# Antibody variants against Halanaerobium MoaD

The target is MoaD from Halanaerobium, the small sulfur-carrying subunit of molybdopterin synthase. The site is a largely acidic surface formed by a helix and the segments around it.

Target sequence: MALKVKFYSLFRINLKSSGTEYELDNEITIAELIEKLDQEYDGYFTQKLLEEDRSISAGAIILVNGHNVLHLDQLETKISNQDIVTLFPPSAGG

Starting antibody Fv: VH: EVQLVQSGAEVKKPGSSVKVSCKASGYTFTDYYISWVRQAPGQGLEWMGEIDPEDGTAYYAQKFQGRVTITADESTSTAYMELSSLRSEDTAVYYCARRAGINTVLDYWGQGTLVTVSS VL: NFMLTQPHSVSESPGKTVTISCTRSSGNIGVYDIQWYQQRPGSAPTTVIYRTSERPSGVPDRFSGSIDSSSNSASLTISGLKTEDEADYYCQSFSYIRYVMVFGGGTKLTVL

In silico complex, binder last:
């Protein structure tokens, strides 16, 4: 069983990918997922999803099983195998 | 063949500054970060910061923020690290090393520059 | 930020196997790429493992890297030890969110 990560909007277009999957050994946080993606994409997900103060950027949407993490524990929201995380970048005015 | 060639050893007095150069060859200079790592005698490796030569953006380890300046000159394919307000505990070998943007490994290292700080 | 803790020294006989650990103080080690460097006296470090378990060209396959999630640690394993393996070994990790590169404290390997 795997954690499924879905890329939407500009993520899907710019990465030419609908997502990826990870087989986790243990539960991780959304922050840890972003860091894991960053290792593969040269910090691209931090760049698009986070502000310099490490808060979630306005207009970015992170869903865990359809629920926006702003209504959960934000970056400390815990996820594991069988969860579905969906990532939308901010609409960048261009 | 990728090479990073650093400037020669230096002896400095406390309170002064040192500027170490790192000339890159064998690859496109602006495609890779240049990190700076130091090693005091008998001690481990310590990251100081890095620079993206493409746009000149530098990043610094918190310990060195305010004392270190990292720059790059595209025209000479050379990175520089300047450390100010030197103290005896700054005596170390200073390395530059290359990091690709697609991973987090330092794949090629300069030969190192010994900086000795003594009265 | 986080720390990477290594044993100060390890020793083993030629032909045997040694494992050097690298324990991360916070955050799940399995989300990061872990690098291992070998440093002989008077020389710059060289990469023996990158991306946790991959070997650069020219590194013998007796060097391997792994993760143990239960102890939150990475390991460098060197089998068929040779006297030429005597060196200092450092693990390394990089956090994009914190934008910091961290090295372990280093492990001196002695081959008796």
């Amino acid at each position: 069983m795997a954690l499924k990560v879905k890329f939407y909007s500009l993520f899907r277009i710019n990465l030419k990918s609908s997502g990826t999957e990870y087989e986790l050994d243990n539960e991780i946080t959304i922050a840890e997922l972003i860091e894991k993606l960053d290792q593969e994409y040269d910090g691209y997900f931090t760049q698009k999803l986070l502000e310099e103060d490490r808060s979630i950027s306005a207009g970015a949407i992170i869903l865990v099983n359809g629920h926006n993490v702003l209504h959960l524990d934000q970056l400390e929201t815990k996820i594991s195998n069988q969860d579905i995380v969906t990532l939308f970048p901010p609409s960048a005015g261009g | 063949e990728v090479q990073l060639v650093q400037s020669g050893a230096e002896v400095k007095k406390p309170g002064s500054s040192v500027k170490v150069s790192c000339k890159a060859s064998g690859y496109t200079f602006t495609d890779y970060y240049i990190s700076w790592v130091r090693q005091a005698p008998g001690q481990g490796l310590e990251w100081m910061g890095e620079i993206d030569p493409e746009d000149g953006t530098a990043y610094y380890a918190q310990k060195f923020q305010g004392r270190v300046t990292i720059t790059a000159d595209e025209s000479t394919s050379t990175a520089y690290m300047e450390l100010s307000s030197l103290r005896s505990e700054d005596t170390a070998v200073y390395y530059c090393a290359r990091r690709a943007g697609i991973n987090t490994v330092l794949d090629y290292w300069g030969q190192g520059t010994l900086v000795t700080v003594s009265s | 930020n986080f720390m990477l803790t290594q044993p100060h020294s390890v020793s083993e006989s030629p032909g045997k196997t040694v494992t050097i650990s690298c324990t991360r103080s916070s955050g799940n080690i399995g989300v990061y790429d872990i690098q291992w460097y070998q440093q002989r006296p008077g020389s710059a470090p060289t990469t023996v493992i990158y991306r946790t378990s991959e070997r650069p060209s020219g590194v013998p396959d007796r060097f391997s890297g792994s993760i143990d999630s239960s102890s939150n640690s990475a390991s460098l394993t060197i089998s068929g030890l040779k006297t030429e393996d005597e060196a200092d070994y450092y693990c390394q990790s990089f956090s994009y969110i914190r934008y910091v590169m961290v090295f372990g404290g280093g492990t001196k390997l002695t081959v008796l």

All structures and binding effects here are model predictions, and experiments might show something different. Numbering is sequential along each chain, not by an antibody scheme. H: and L: mark the binder's heavy and light chains, and unprefixed residues belong to the target.

At the start, CDR-L1 lies along the stretch from Asn26 to Gln39, while CDR-L3 meets Glu35 and reaches Asp42 and Arg54. Each mutant is made from the incumbent, the best design so far, and compared with it.

## L:p.Phe94Met

Provided L:p.Phe94Met is present, the binder's hold on the target is predicted to tighten. This CDR-L3 position makes a backbone hydrogen bond to Gln39 with either side chain. Elsewhere, H:Arg99 gains a salt bridge to Asp42, and L:Tyr32 replaces L:Tyr96 against Gln39. Flexible methionine may therefore help indirectly, by letting neighbouring loops settle. The substitution is carried forward.

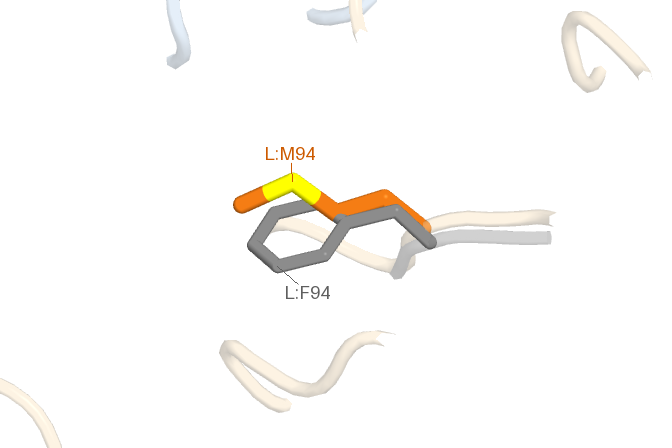
L:p.Phe94Met is shown with the old side chain gray and the new one orange; target residues, blue in close-ups, are too distant to appear here. In every panel, a dashed line is a polar contact in that particular model; the description keeps to bonds found in a majority of the models.

## H:p.Thr104Pro

Note re H:p.Thr104Pro: weakens predicted affinity for the target. Both residues only graze Gln39 from CDR-H3, but H:Tyr33 loses its hydrogen bond and packing with Asp42. Proline restricts the backbone and lacks an amide hydrogen, which may disturb the surrounding loops. Threonine stays.

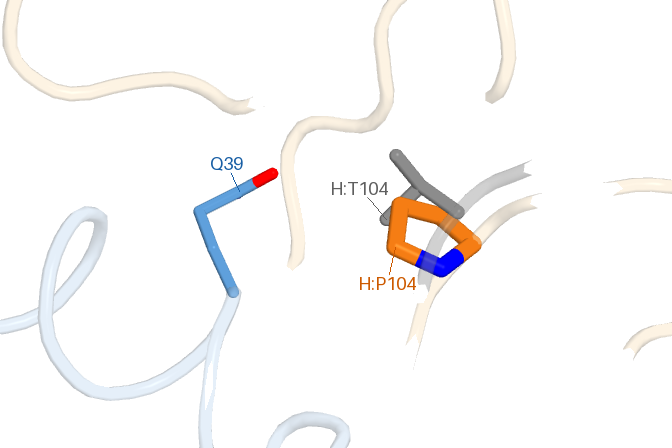
H:p.Thr104Pro is shown beside target Gln39.

## L:p.Ile97Lys

The L:p.Ile97Lys mutant is assessed here, and its computed binding is far weaker than the incumbent's. In CDR-L3, isoleucine nestles among Ala31, Ile34, Glu35, Leu50 and Arg54, with a backbone hydrogen bond to Glu35. The mutant cannot be placed reliably on the target. A charged amine probably suits this partly hydrophobic pocket poorly, especially beside Arg54. Isoleucine stays.

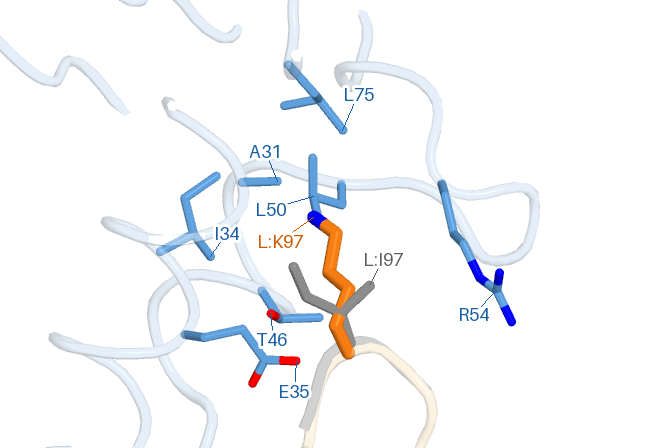
L:p.Ile97Lys is overlaid on the incumbent's pose, with target residues including Ala31, Ile34, Leu50 and Arg54.

## L:p.Arg98Leu

With L:p.Arg98Leu present, the binder's hold is expected to tighten. The CDR-L3 arginine lies against Arg54, putting two positive charges together. Leucine only brushes Glu35 and Arg54, so the gain plausibly comes from relieving repulsion. This mutant becomes the incumbent.

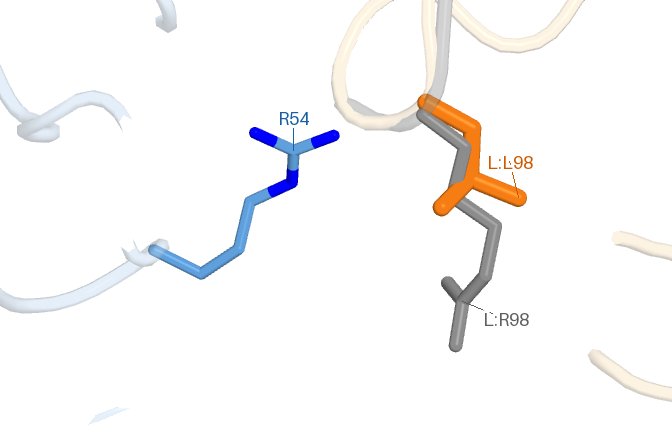
L:p.Arg98Leu is shown beside target Arg54.

## L:p.Tyr96Thr

Note re L:p.Tyr96Thr: greatly weakens predicted affinity. The CDR-L3 tyrosine rests against Asp38, Asp42 and Gly43, hydrogen-bonds to Asp42 and makes a backbone hydrogen bond to Glu35. No dependable binding geometry emerges with threonine, whose short, branched side chain probably cannot span this surface. Tyrosine stays.

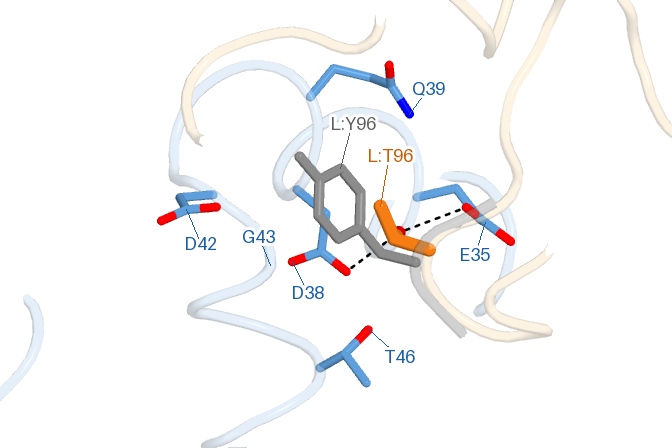
L:p.Tyr96Thr is shown with target residues including Glu35, Asp38, Asp42 and Gly43.

## L:p.Tyr96His

For the L:p.Tyr96His mutant, modelled binding is weaker than the incumbent's. Histidine keeps the backbone bond to Glu35 and the packing against Asp38 and Gly43, and adds a hydrogen bond to the Asp38 backbone. However, its contacts with Asp42 disappear, as do the H:Arg99 salt bridge and the contact between L:Ile97 and Ala31. The smaller ring seems only a partial replacement and is not kept.

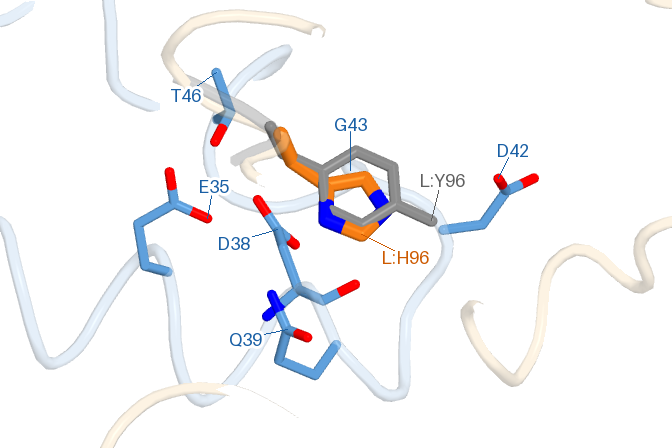
L:p.Tyr96His is shown with target residues including Glu35, Asp38, Asp42 and Gly43.

## L:p.Tyr96Asn

Provided L:p.Tyr96Asn is present, the hold is predicted to loosen sharply. The mutant's position on the target is uncertain. Asparagine can form hydrogen bonds but lacks a broad ring to cover Asp38, Asp42 and Gly43, suggesting that polarity alone is insufficient. The incumbent stands.

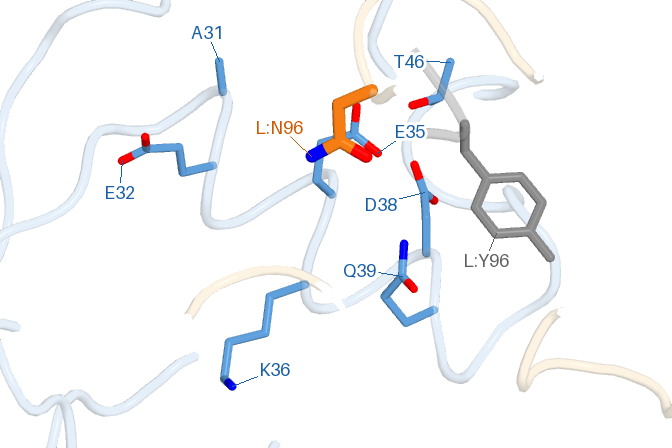
L:p.Tyr96Asn is overlaid on the incumbent's pose, with target residues including Glu35, Asp38 and Gln39.

## H:p.Thr104Val

Note re H:p.Thr104Val: leaves predicted affinity about as it is. Valine has nearly the shape of threonine and makes the same glancing contact with Gln39, so the hydroxyl appears dispensable. With no clear gain, threonine stays.

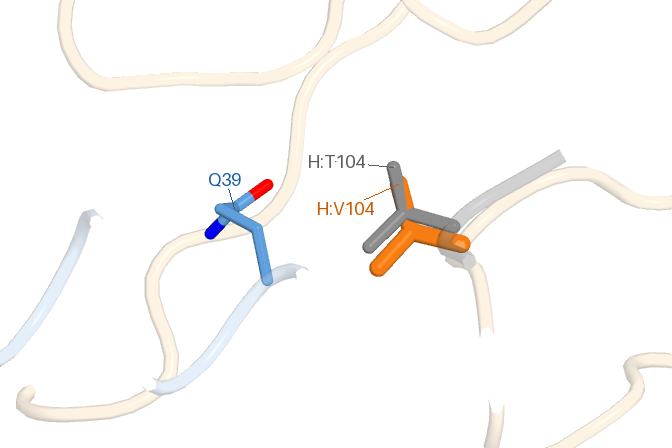
H:p.Thr104Val is shown beside target Gln39.

## H:p.Thr104Pro with L:Leu98

H:p.Thr104Pro is assessed here in the incumbent carrying L:Leu98, and its computed binding is weaker than that incumbent's. Contact with Gln39 remains marginal, and H:Tyr33 again loses its hydrogen bond and packing with Asp42. Since valine is tolerated, proline's backbone constraint is the likely cause. It is not kept.

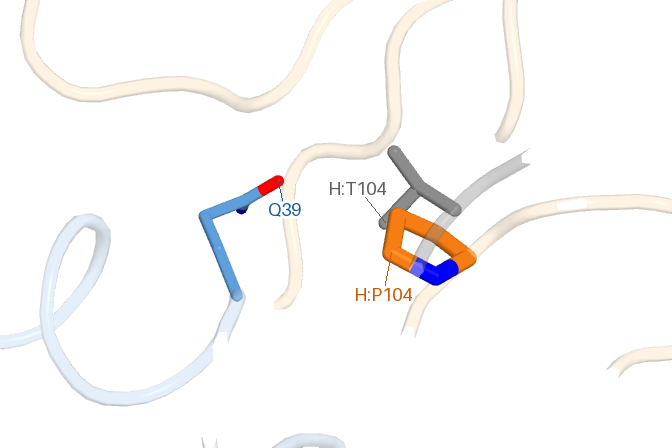
H:p.Thr104Pro is shown with target Gln39.

## L:p.Asp33His

With L:p.Asp33His present, the binder's hold is expected to stay about the same. This CDR-L1 position keeps its backbone hydrogen bond to Gln39, and the new ring leans against Gln39 and Glu40. Meanwhile, H:Arg99 loses its salt bridge to Asp42, so gain and loss may cancel. Aspartate stays.

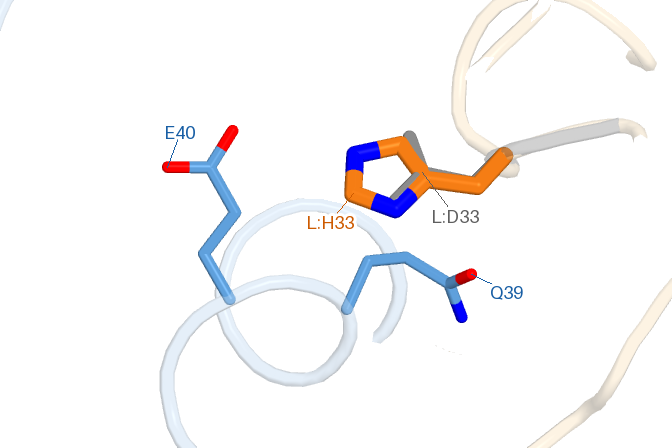
L:p.Asp33His is shown with target Gln39 and Glu40.

## L:p.Ser95His

Note re L:p.Ser95His: greatly weakens modelled affinity. The CDR-L3 serine hydrogen-bonds to Glu35; histidine does too, and also presses against it. L:Val31 trades contact with Ile28 for Glu35. Crowding by the larger side chain is possible, but these contacts do not explain so large a loss. Serine stays.

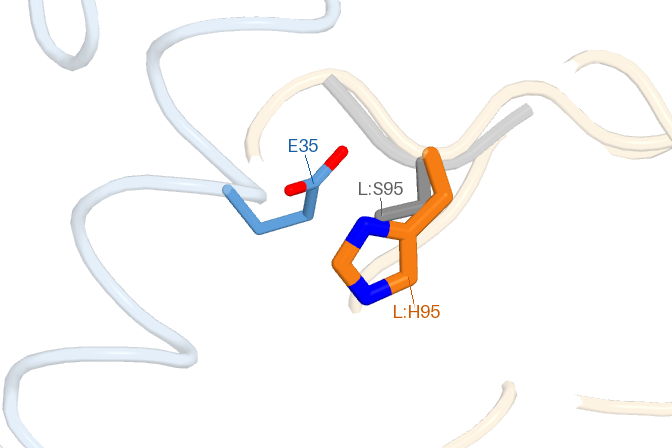
L:p.Ser95His is shown beside target Glu35.

## L:p.Ser95Gly

For the L:p.Ser95Gly mutant, predicted binding is far weaker than the incumbent's. No trustworthy arrangement of the complex emerges. Glycine has no side chain to bond with Glu35 and may also make the loop too mobile. Taken with histidine, this suggests a need for a small, polar side chain. The incumbent stands.

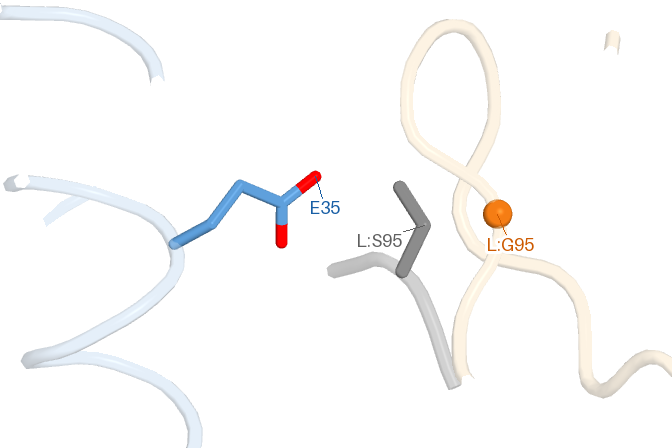
L:p.Ser95Gly is overlaid on the incumbent's pose beside target Glu35.

## H:p.Gly101Arg

Provided H:p.Gly101Arg is present, the hold is predicted to tighten. The CDR-H3 glycine scarcely reaches Asp42, whereas arginine lies against it and forms a salt bridge. H:Arg99 gives up its own bridge to Asp42, and L:Leu98 settles against Arg54. The new arginine may be the better placed partner for this carboxylate, supplying both packing and opposite charge. It is carried forward.

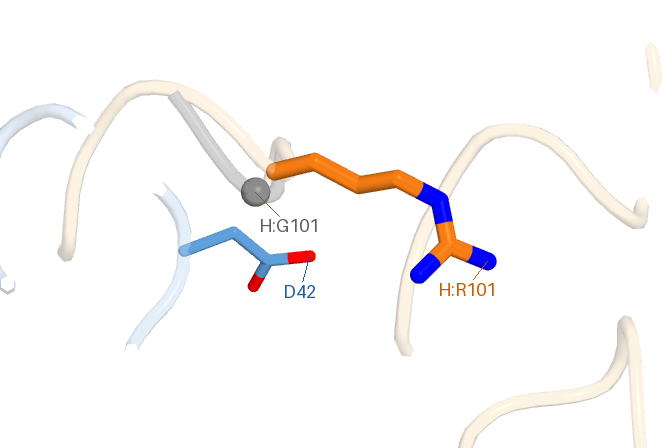
H:p.Gly101Arg is shown beside target Asp42.

## L:p.Thr52Asn

Note re L:p.Thr52Asn: leaves computed affinity essentially unchanged. Neither residue at this CDR-L2 position contacts the target consistently, which probably explains the indifference. L:Gly30 gains a backbone hydrogen bond to Lys36 without evident benefit. Threonine stays.

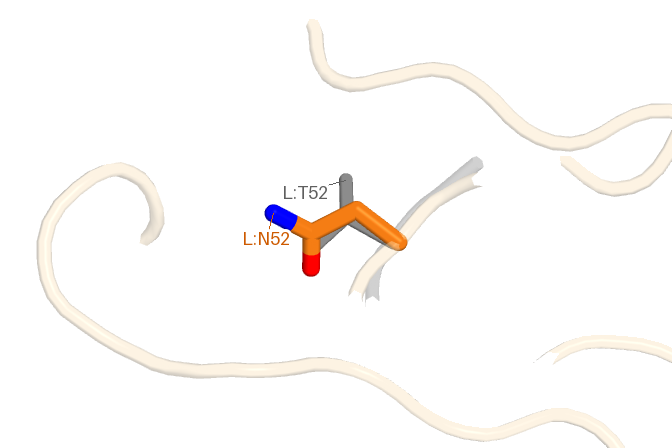
L:p.Thr52Asn is shown with no target residue near enough to draw.

## L:p.Tyr96Arg

The L:p.Tyr96Arg mutant is assessed here, and its modelled binding is far weaker than the incumbent's. In this incumbent, tyrosine covers Asp38, Gln39, Asp42 and Gly43. Arginine keeps the backbone bond to Glu35 and adds both a salt bridge to Asp42 and a hydrogen bond to that residue's backbone, but no longer covers Gln39 or Gly43. The hydrogen bonds from L:Ser69 to Asp25 and from the L:Met94 backbone to Gln39 also vanish. Complementary charge apparently cannot replace the ring's fit, and tyrosine stays.

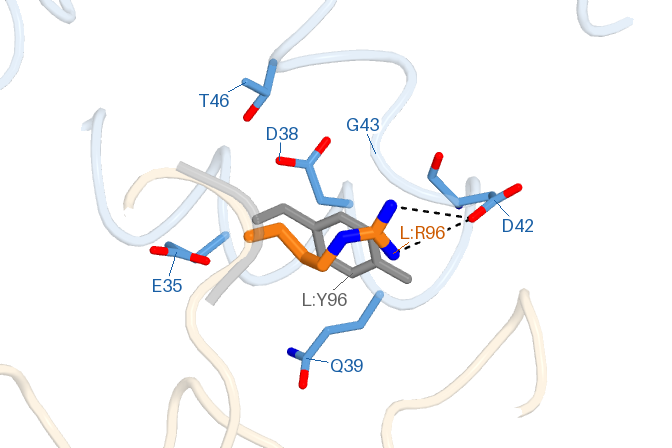
L:p.Tyr96Arg is shown with target residues including Asp38, Gln39, Asp42 and Gly43.

## L:p.Tyr32Phe

With L:p.Tyr32Phe present, the hold is expected to remain much the same. The CDR-L1 ring stays against Glu35 but leaves Gln39. L:Val31 and L:Asp33 gain contacts with Gln39 as L:Met94 loses its bond there. H:Arg101 adds a backbone-to-backbone bond with Asp42, while L:Leu98 loses its packing against Arg54. The tyrosine hydroxyl seems to matter little overall, and the incumbent stands.

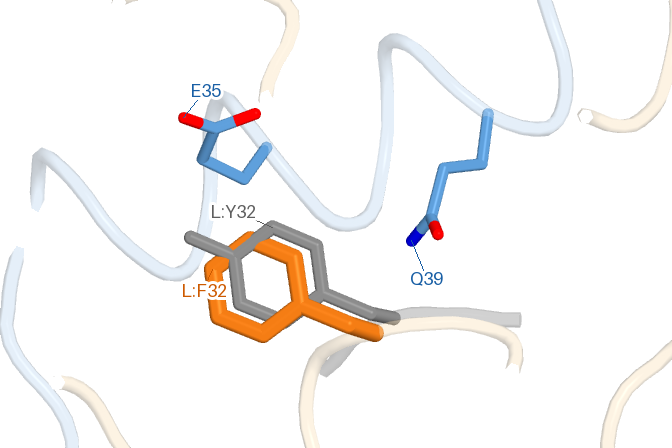
L:p.Tyr32Phe is shown with target Glu35 and Gln39.

## L:p.Gly30Lys

Note re L:p.Gly30Lys: weakens predicted affinity. The CDR-L1 glycine only skims Lys36, while lysine reaches Asp25 and forms a salt bridge. That added contact does not explain the loss; glycine may allow a loop shape that lysine disfavors. Glycine stays.

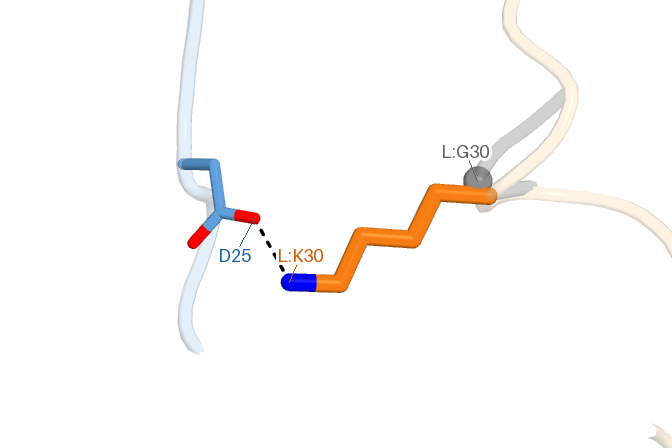
L:p.Gly30Lys is shown beside target Asp25.

## L:p.Tyr32Lys

For the L:p.Tyr32Lys mutant, computed binding is far weaker than the incumbent's. Tyrosine lies against Glu35 and Gln39, whereas the lysine mutant has no reliable placement. Since phenylalanine is tolerated, the aromatic ring probably matters more here than a charge opposite to Glu35. Tyrosine stays.

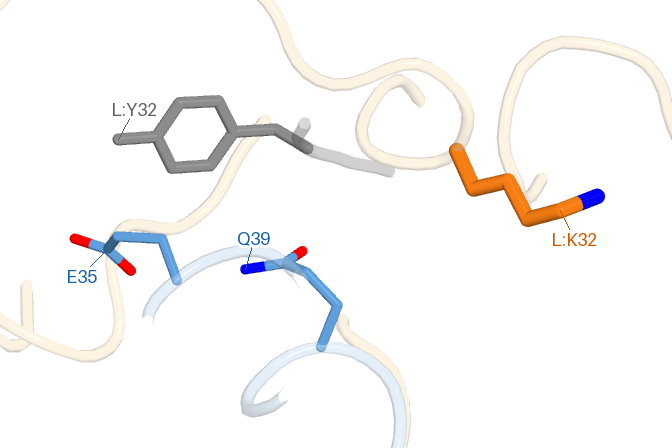
L:p.Tyr32Lys is overlaid on the incumbent's pose with target Glu35 and Gln39.

## The resulting design

The best design combines L:p.Phe94Met, L:p.Arg98Leu and H:p.Gly101Arg. It is predicted to bind far better than the start, and its interface is modelled with confidence.

Final sequence: VH: EVQLVQSGAEVKKPGSSVKVSCKASGYTFTDYYISWVRQAPGQGLEWMGEIDPEDGTAYYAQKFQGRVTITADESTSTAYMELSSLRSEDTAVYYCARRARINTVLDYWGQGTLVTVSS VL: NFMLTQPHSVSESPGKTVTISCTRSSGNIGVYDIQWYQQRPGSAPTTVIYRTSERPSGVPDRFSGSIDSSSNSASLTISGLKTEDEADYYCQSMSYILYVMVFGGGTKLTVL

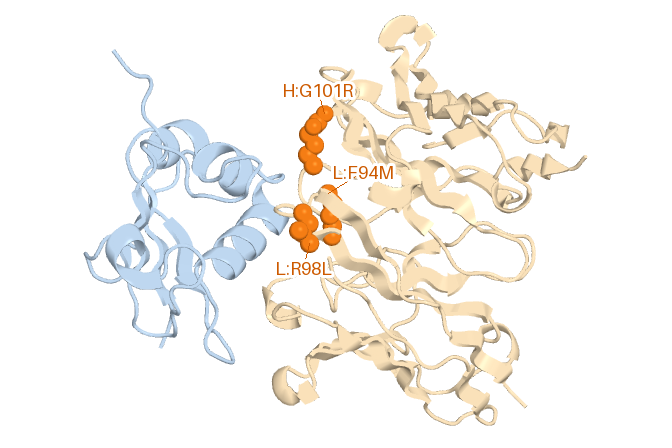
The final complex shows the target in pale blue and the binder in pale orange, with side chains that differ from the start as orange spheres.

## What this target wants from a binder

The predictions favor an interface centred on CDR-L3: small, polar L:Ser95 bonding to Glu35, the broad ring of L:Tyr96 spanning Asp38 to Gly43, and hydrophobic L:Ile97 beside Ala31, Ile34 and Leu50. They also favor an aromatic ring at L:32, methionine over phenylalanine at L:94, uncharged leucine at L:98 near Arg54, and arginine at H:101 joining H:Tyr33 at Asp42.

They argue against positive charge near Arg54, proline at H:104, and removing or greatly enlarging the side chain at L:95. Although the site is acidic, lysine at L:30 or L:32 and arginine at L:96 all weaken predicted binding. Added positive charge is favored only at H:101, where it reaches a carboxylate without sacrificing a well-fitted side chain.